Recognition of PemK by a designed nanobody

The target is the growth inhibitor PemK from Gammaproteobacteria, and the sequence used may represent one domain of the protein. Its site combines strands, neighbouring loops and helical segments, with both nonpolar and positively charged side chains.

Target sequence: MVKNRLVVIINGKIDGNACIVVPLSSKCDQNKLQREMHVVIDKSVVENMKYFEQITRWAKADLVQQVSRQRLQRPRTDRGYLNQILPKEIVTKIQLAIIKSINASQLLSTS

Starting nanobody (VHH): QLQLVESGGGLVQPGGSLRLSCEASGFTVSTNDMGWYRQAPGKQRELVAFIYSDGDTDYADSVKGRFTISRDNAKNTVYLQMNSLRPEDTAIYYCAKEEGGIYVYGDGGNAYWGKGTPVTVSS

Predicted starting complex, target first:
């Protein structure tokens, strides 16, 4: 069985095709979590998906990457293919974790 | 939960007009960047229009001057006004809030975004 991966889009407005994404993992890395490079996504914030268990996952912001939107599919749920969207505060934490993962935290303090 | 529903598609003659709607629930459209995409049979999904949270807009070259993206905060809805329609505008149209969206990243199967709202421009 081919295994696909869950991702969250951080920026889908580059050029109409390219998307910046962060992968979601079911495996916790305590070092990366403590360094705020990974962000916990509690199982309660996403709907049950047909091919992915409803479990706690971690957004691996240090693995941020560009992909083609043609490789992105809405997850299947009992209610169809839903455009599931993370709460804004979680997306903000992921964005901050990307900044930390590129060693740019000092830019946050120069408001 | 956070959700988007597209509607307003149909059959229209060349030169005609149609307005698509994207109703959001669970978040506020006016504080988010929102987009319209389309996919014609046998073609890749392409960006049609964006409206940014600050009100700026952006369009694909193929639709500039003919399509207008807008929003109605009271109805929490984003619109795509399509004028001077051409047969090449025939596609299934999809609304998306890209930032924060959860997707399945795969190695090349059909990418399903659901039913969308089909538009056919034909004599």
């Amino acid at each position: 069985m081919v295994k696909n991966r869950l991702v969250v889009i951080i920026n889908g407005k580059i050029d109409g095709n390219a998307c910046i994404v962060v992968p979601l993992s079911s495996k916790c890395d305590q070092n990366k979590l403590q360094r705020e490079m990974h962000v916990v996504i509690d199982k309660s914030v996403v709907e049950n998906m047909k091919y992915f268990e409803q479990i706690t996952r971690w957004a691996k912001a240090d693995l941020v990457q560009q992909v083609s939107r043609q490789r992105l599919q809405r997850p299947r749920t009992d209610r169809g293919y839903l455009n599931q969207i993370l709460p804004k505060e979680i997306v903000t934490k992921i964005q901050l974790a990307i900044i930390k993962s590129i060693n740019a935290s000092q830019l946050l303090s120069t408001s | 939960q956070l959700q988007l529903v597209e509607s307003g598609g149909g059959l229209v003659q060349p030169g005609g007009s149609l307005r698509l709607s994207c109703e959001a629930s669970g978040f506020t459209v006016s504080t988010n960047d929102m987009g319209w995409y389309r996919q014609a049979p046998g073609k890749q999904r392409e960006l049609v229009a964006f409206i940014y949270s600050d009100g700026d807009t952006d369009y694909a070259d193929s639709v500039k001057g003919r399509f207008t993206i807008s929003r109605d905060n009271a109805k929490n809805t984003v619109y795509l006004q399509m004028n001077s329609l051409r047969p090449e505008d025939t596609a299934i149209y999809y609304c998306a809030k890209e930032e924060g969206g959860i997707y399945v990243y795969g190695d090349g199967g059909n990418a399903y975004w659901g039913k969308g709202t089909p538009v056919t421009v034909s004599s």

All structures and binding effects described here are computed, not measured. Residues are numbered sequentially along each chain, not by an antibody scheme. Each candidate is made from and compared with the working design, the best one so far.

At the start, the nanobody's CDR3 loop lies along the target strand from Arg5 to Ile9, joined to it by backbone hydrogen bonds. CDR1 and CDR2 meet target Lys13, and framework residues also reach the site.

The first candidate changes Phe50 to Gln, Tyr52 to Thr and Asn110 to Arg, and is predicted to bind much more tightly. Two CDR2 rings that rested against target Lys13 give way to smaller polar groups. Gln50 keeps that contact and hydrogen-bonds to the backbone of target Gly12, while Thr52 only grazes Lys13. In CDR3, Arg110 brushes target Gln73, and Glu98 gains its own backbone bond to Gly12. The fit around this target loop may improve, but no substitution can be credited alone. All three enter the working design.

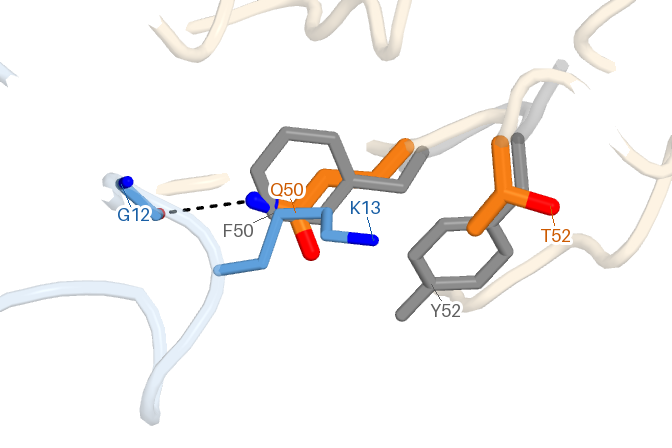
Phe50 to Gln and Tyr52 to Thr beside target Gly12 and Lys13, with old side chains gray, new ones orange and target residues blue. Throughout, dashed lines are the polar contacts of just the one model drawn; the description keeps to bonds found in a majority of the models.

Changing Glu99 to Leu in CDR3 is predicted to be very damaging. Glutamate lay against target Ile10, whereas leucine meets Ile9 and Arg69 in a shifted pose. Framework Leu2 and Leu4 leave target Ile85, and Glu6 loses its salt bridge to target Arg74. These losses probably outweigh the new contacts, and Glu99 stays.

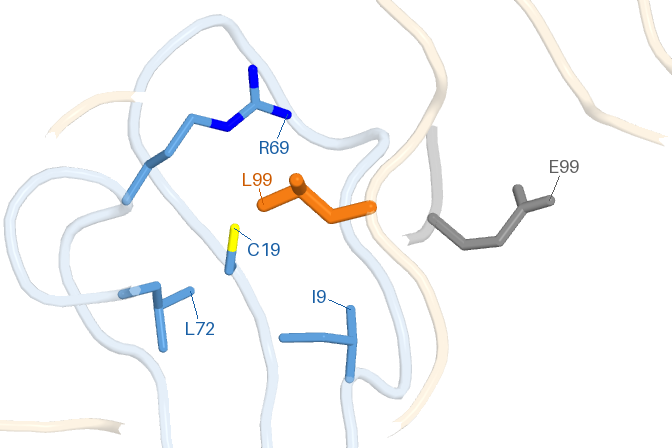
Glu99 to Leu near target Ile9 and Arg69, with the old binder laid onto the new pose.

A candidate combining Glu98 to Leu, Tyr103 to Trp and Gly106 to Asp, all in CDR3, is predicted to bind far more weakly and is set aside. Leu98 cannot form glutamate's salt bridge with target Arg69. Trp103 keeps tyrosine's partners, although framework Trp113 no longer rests against target Arg74, and Asp106 retains only part of the hydrogen bonding to target Arg71. Any of these could contribute.

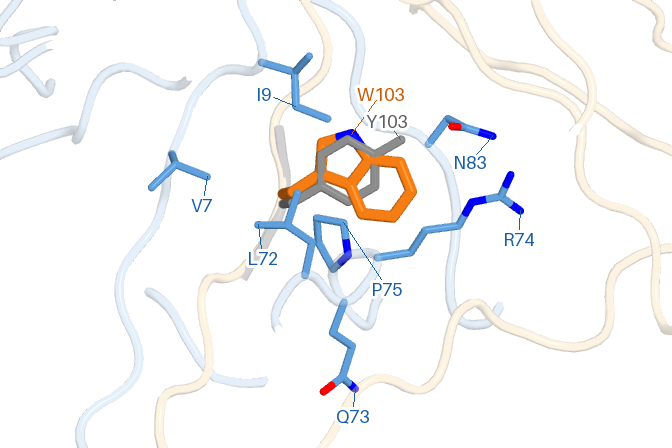
Tyr103 to Trp among target Ile9, Leu72, Gln73 and Arg74.

Val104 to Phe with Arg110 to Tyr is predicted to be tolerated, without gain. Phe104 keeps the backbone bond to target Gln73 and the contacts with Asn4 and Phe52, while trading Pro75 for Arg5 and Gln73. Tyr110 lies more fully against Gln73 than arginine did. The exchanges appear to balance, and the working design is unchanged.

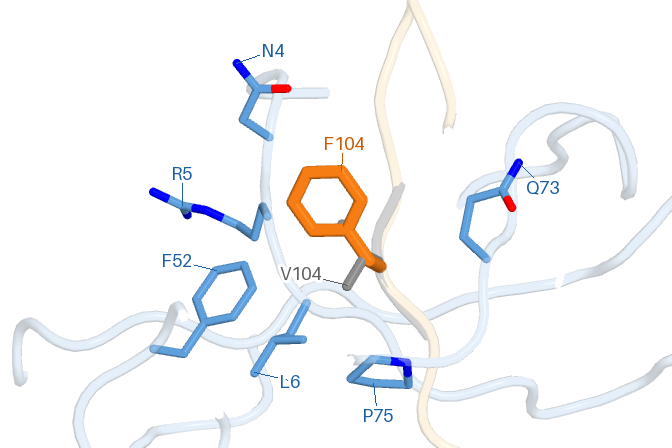
Val104 to Phe near target Asn4, Arg5, Phe52 and Pro75.

The single substitution Gly100 to Pro is predicted to be severely damaging. This CDR3 glycine forms backbone hydrogen bonds with target Ile9 and Leu86, and with proline the nanobody cannot be placed reliably. Proline lacks an amide hydrogen and restricts the backbone, though simply having a side chain here may be the problem. Glycine is kept.

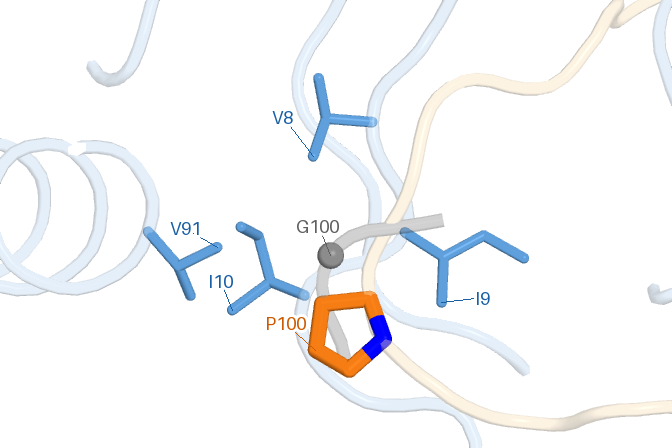
Gly100 to Pro beside target Val8, Ile9, Ile10 and Val91.

With Gly100 to Tyr and Tyr105 to His, predicted binding is much weaker. No dependable pose emerges, so only the old contacts offer clues. A ring at position 100 may crowd the paired backbones, and histidine may cover target Val7, Val67, Arg71 and Leu72 less well than Tyr105 does. Neither is adopted.

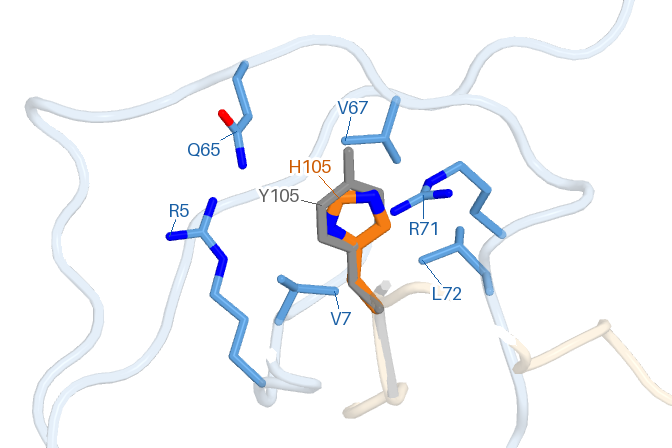
Tyr105 to His among target Val7, Val67, Arg71 and Leu72.

Glu99 to Lys, Ile102 to Thr and Arg110 to Lys together leave predicted binding about the same. Lys99 keeps target Ile10 and reaches Val91 and Gln95, suggesting that a long, flexible side chain matters more here than negative charge. Thr102 gives up nonpolar contact with target Leu6, Leu24 and Leu86 but adds a hydrogen bond to the Gln84 backbone. Lys110, like arginine, only skims target Gln73. None is carried forward.

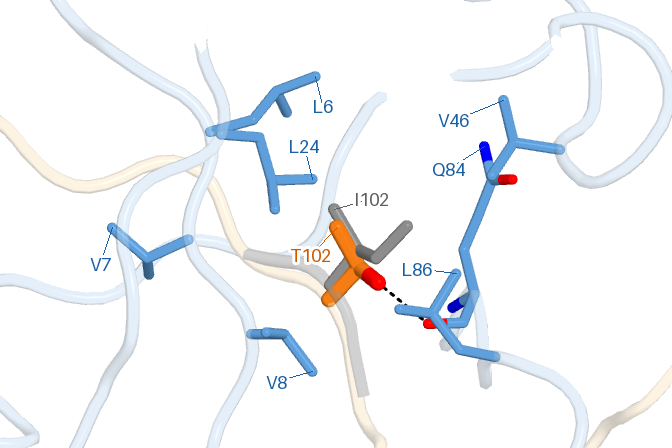
Ile102 to Thr near target Leu6, Leu24, Gln84 and Leu86.

The combination of Ile102 to Phe, Val104 to Phe and Ala111 to Asn is predicted to be strongly damaging. Local contacts do not explain this. Phe102 adds target Val8, Val46 and Met49, Phe104 adds Leu6, and Asn111 bonds to Leu72 and Arg74. The framework, however, loses contacts with target Ile85 and Gln70 and its salt bridge to Arg74, so a bulkier loop may be accommodated at the expense of its surroundings. The candidate is dropped.

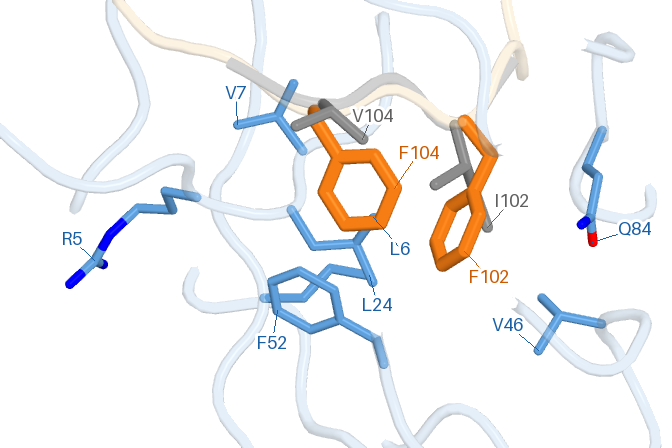
Ile102 to Phe and Val104 to Phe near target Leu6, Leu24, Val46 and Phe52.

On its own, Arg110 to Tyr is predicted to be neutral. Either side chain makes only glancing contact with target Gln73, as fits a position at the rim of the interface. Arg110 remains.

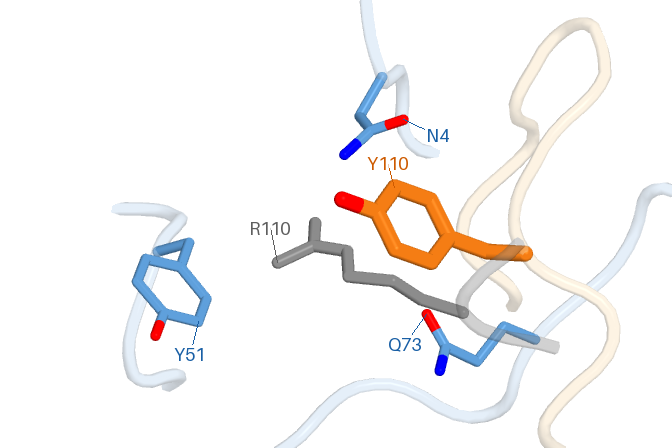
Arg110 to Tyr with target Asn4, Tyr51 and Gln73.

Pairing Gly100 to Glu with Tyr103 to Trp gives a nanobody predicted to bind far more weakly. It has no trustworthy pose in which to trace the former backbone bonds to target Val7, Ile9 and Leu86. Loss of glycine is a plausible cause, although tryptophan may contribute, and both substitutions are discarded.

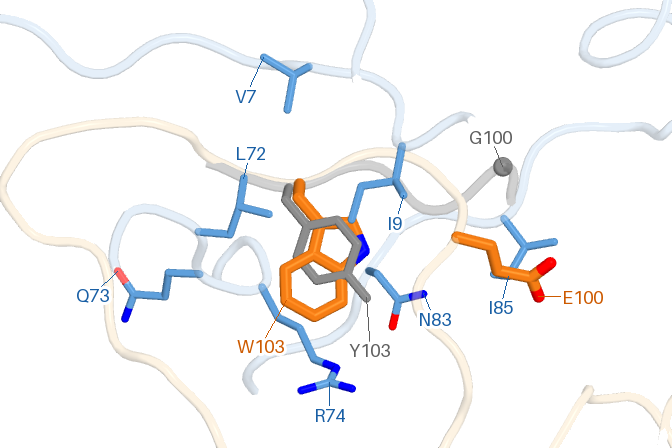
Gly100 to Glu and Tyr103 to Trp near target Val7, Ile9, Arg74 and Ile85.

Gly100 to Leu with Tyr105 to Asp is predicted to be highly damaging, and the binding mode is again uncertain. Leucine adds bulk where glycine approaches the target strand, while aspartate would put a charge where the ring covered target Val7, Val67 and Leu72. Either could be costly, and the working design stands.

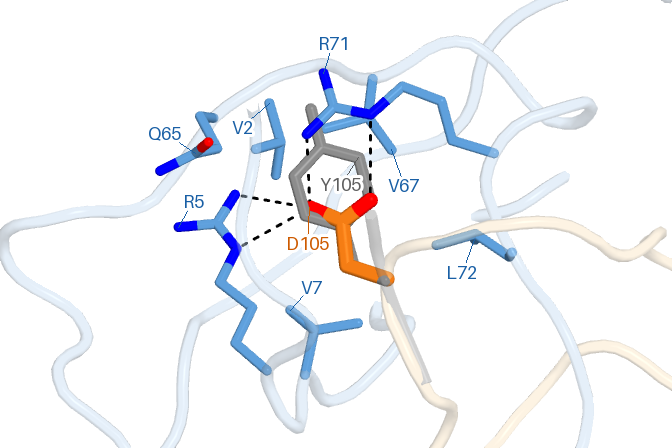
Tyr105 to Asp among target Arg5, Val7, Val67, Arg71 and Leu72.

Gln50 to Phe with Ala111 to Thr is predicted to be advantageous. Where alanine made only light contact, Thr111 in CDR3 hydrogen-bonds to the backbone of target Gln70 and Leu72 and fits against Arg71 through Gln73. Phe50 restores the original ring beside target Lys13, giving up the bond to Gly12. Threonine's short polar side chain is a plausible source of the gain, though it is not tested alone. Both substitutions are carried forward, even though binder Glu98 loses its salt bridge with target Arg69.

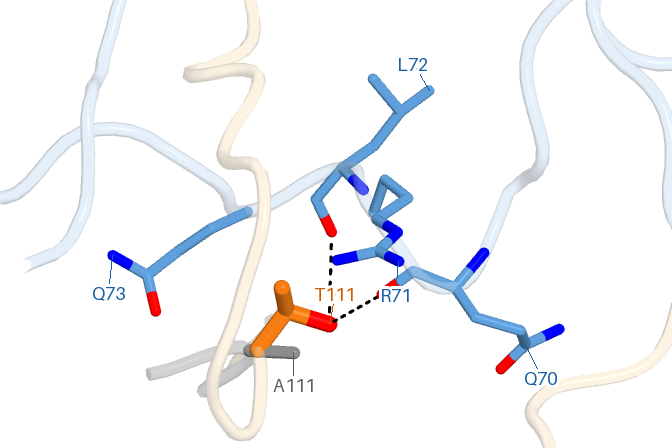
Ala111 to Thr beside target Gln70, Arg71, Leu72 and Gln73.

For Gly100 to Tyr with Tyr103 to Trp, the prediction is much weaker binding. Both positions normally pair with the target strand, at Ile9 and Val7 respectively, and larger side chains may obstruct that pairing. Without a reliable pose this remains an inference. Neither substitution is kept.

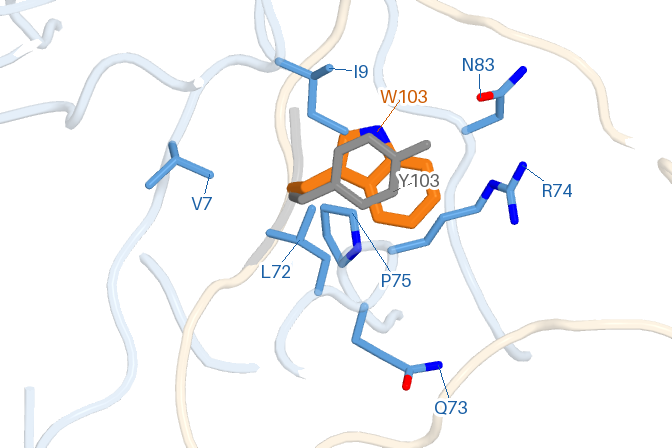
Tyr103 to Trp with target Val7, Ile9, Leu72 and Arg74.

Glu99 to Met, Gly101 to Leu and Tyr103 to Val are together predicted to be very damaging. Met99 preserves the contacts with target Ile10 and Val91. Leu101 adds bulk against target Ile9 and Asn83, while Val103 no longer reaches Gln73 and Arg74. The pose shifts, and contacts with target Ile85, Arg74 and Lys13 are lost elsewhere. Positions 101 and 103 seem the likelier causes, and the candidate is rejected.

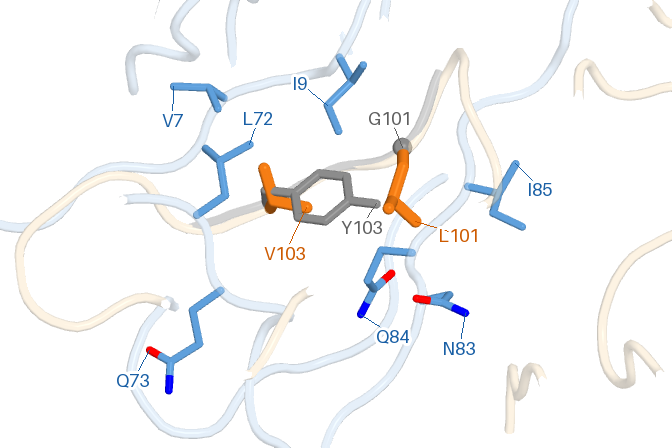
Gly101 to Leu and Tyr103 to Val near target Ile9, Leu72, Gln73 and Asn83.

With Gly106 to Gln alone, the nanobody is predicted to bind more tightly. The backbone bond to target Arg71 survives, and the new side chain hydrogen-bonds to target Gln73. Neighbouring Tyr105 also gains contact with target Arg5. There appears to be room here for a flexible amide that reaches a polar partner, and Gln106 joins the working design.

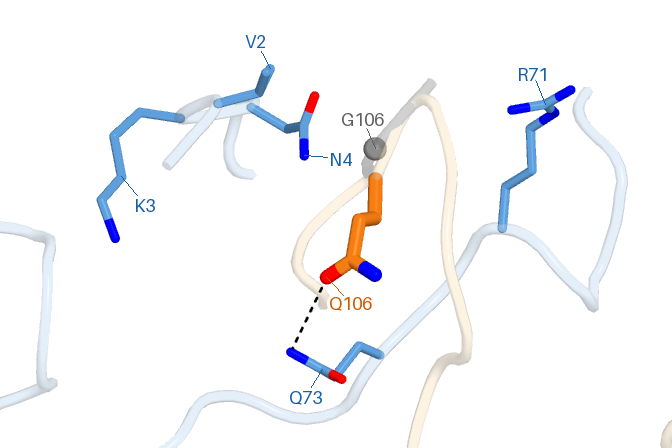
Gly106 to Gln near target Asn4, Arg71 and Gln73.

Asn32 to Trp, Gly101 to Thr and Asp107 to Leu yield a candidate predicted to bind far more weakly, with no well-defined pose. In the working design, CDR1 Asn32 hydrogen-bonds to target Lys88, Gly101 pairs with target Ile9, and Asp107 forms a salt bridge with target Arg71. Leucine cannot keep that bridge and threonine may crowd the strand, but the effects cannot be separated. None is retained.

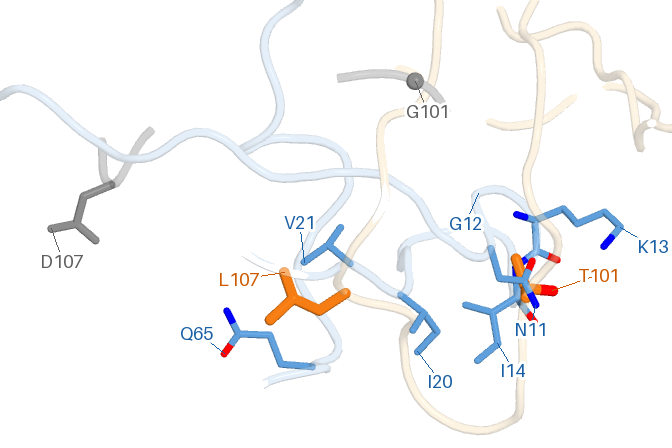
Gly101 to Thr and Asp107 to Leu laid onto the earlier design's pose, with target Asn11, Gly12, Lys13 and Gln65.

The best design overall differs from the start by Tyr52 to Thr, Gly106 to Gln, Asn110 to Arg and Ala111 to Thr. It is predicted to bind much more tightly than the starting nanobody, and its interface is modelled with confidence.

Final nanobody: QLQLVESGGGLVQPGGSLRLSCEASGFTVSTNDMGWYRQAPGKQRELVAFITSDGDTDYADSVKGRFTISRDNAKNTVYLQMNSLRPEDTAIYYCAKEEGGIYVYQDGGRTYWGKGTPVTVSS

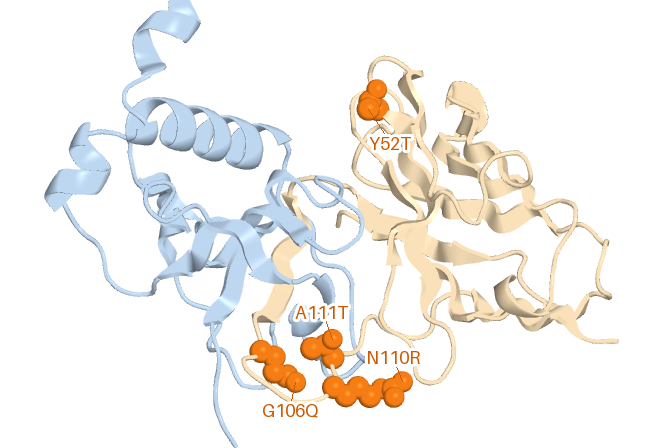
The final complex, with the target pale blue, the binder pale orange and side chains that differ from the start as orange spheres.

Against PemK, the predictions favor a CDR3 whose backbone, from position 98 to 106, bonds to target Arg5, Val7, Ile9 and the segments around them. They favor glycine at 100 and 101 and tyrosine at 103 and 105, where the rings cover a largely nonpolar surface around target Leu72. Every candidate altering one of these fares much worse, although only position 100 is tested alone. Around this core, they favor polar side chains that add hydrogen bonds along target Gln70 to Gln73: glutamine at 106 and probably threonine at 111. Glutamate at 98, phenylalanine at 50 and a small residue at 52 suit the best design near target Lys13, but their separate contributions are unknown.

Position 110 accepts varied side chains, and position 99 accommodates long, charged ones. The changes to avoid are leucine at 99, side chains on the two strand-pairing glycines, and added loop bulk that gains local contacts while drawing the framework away from target Arg74 and Ile85.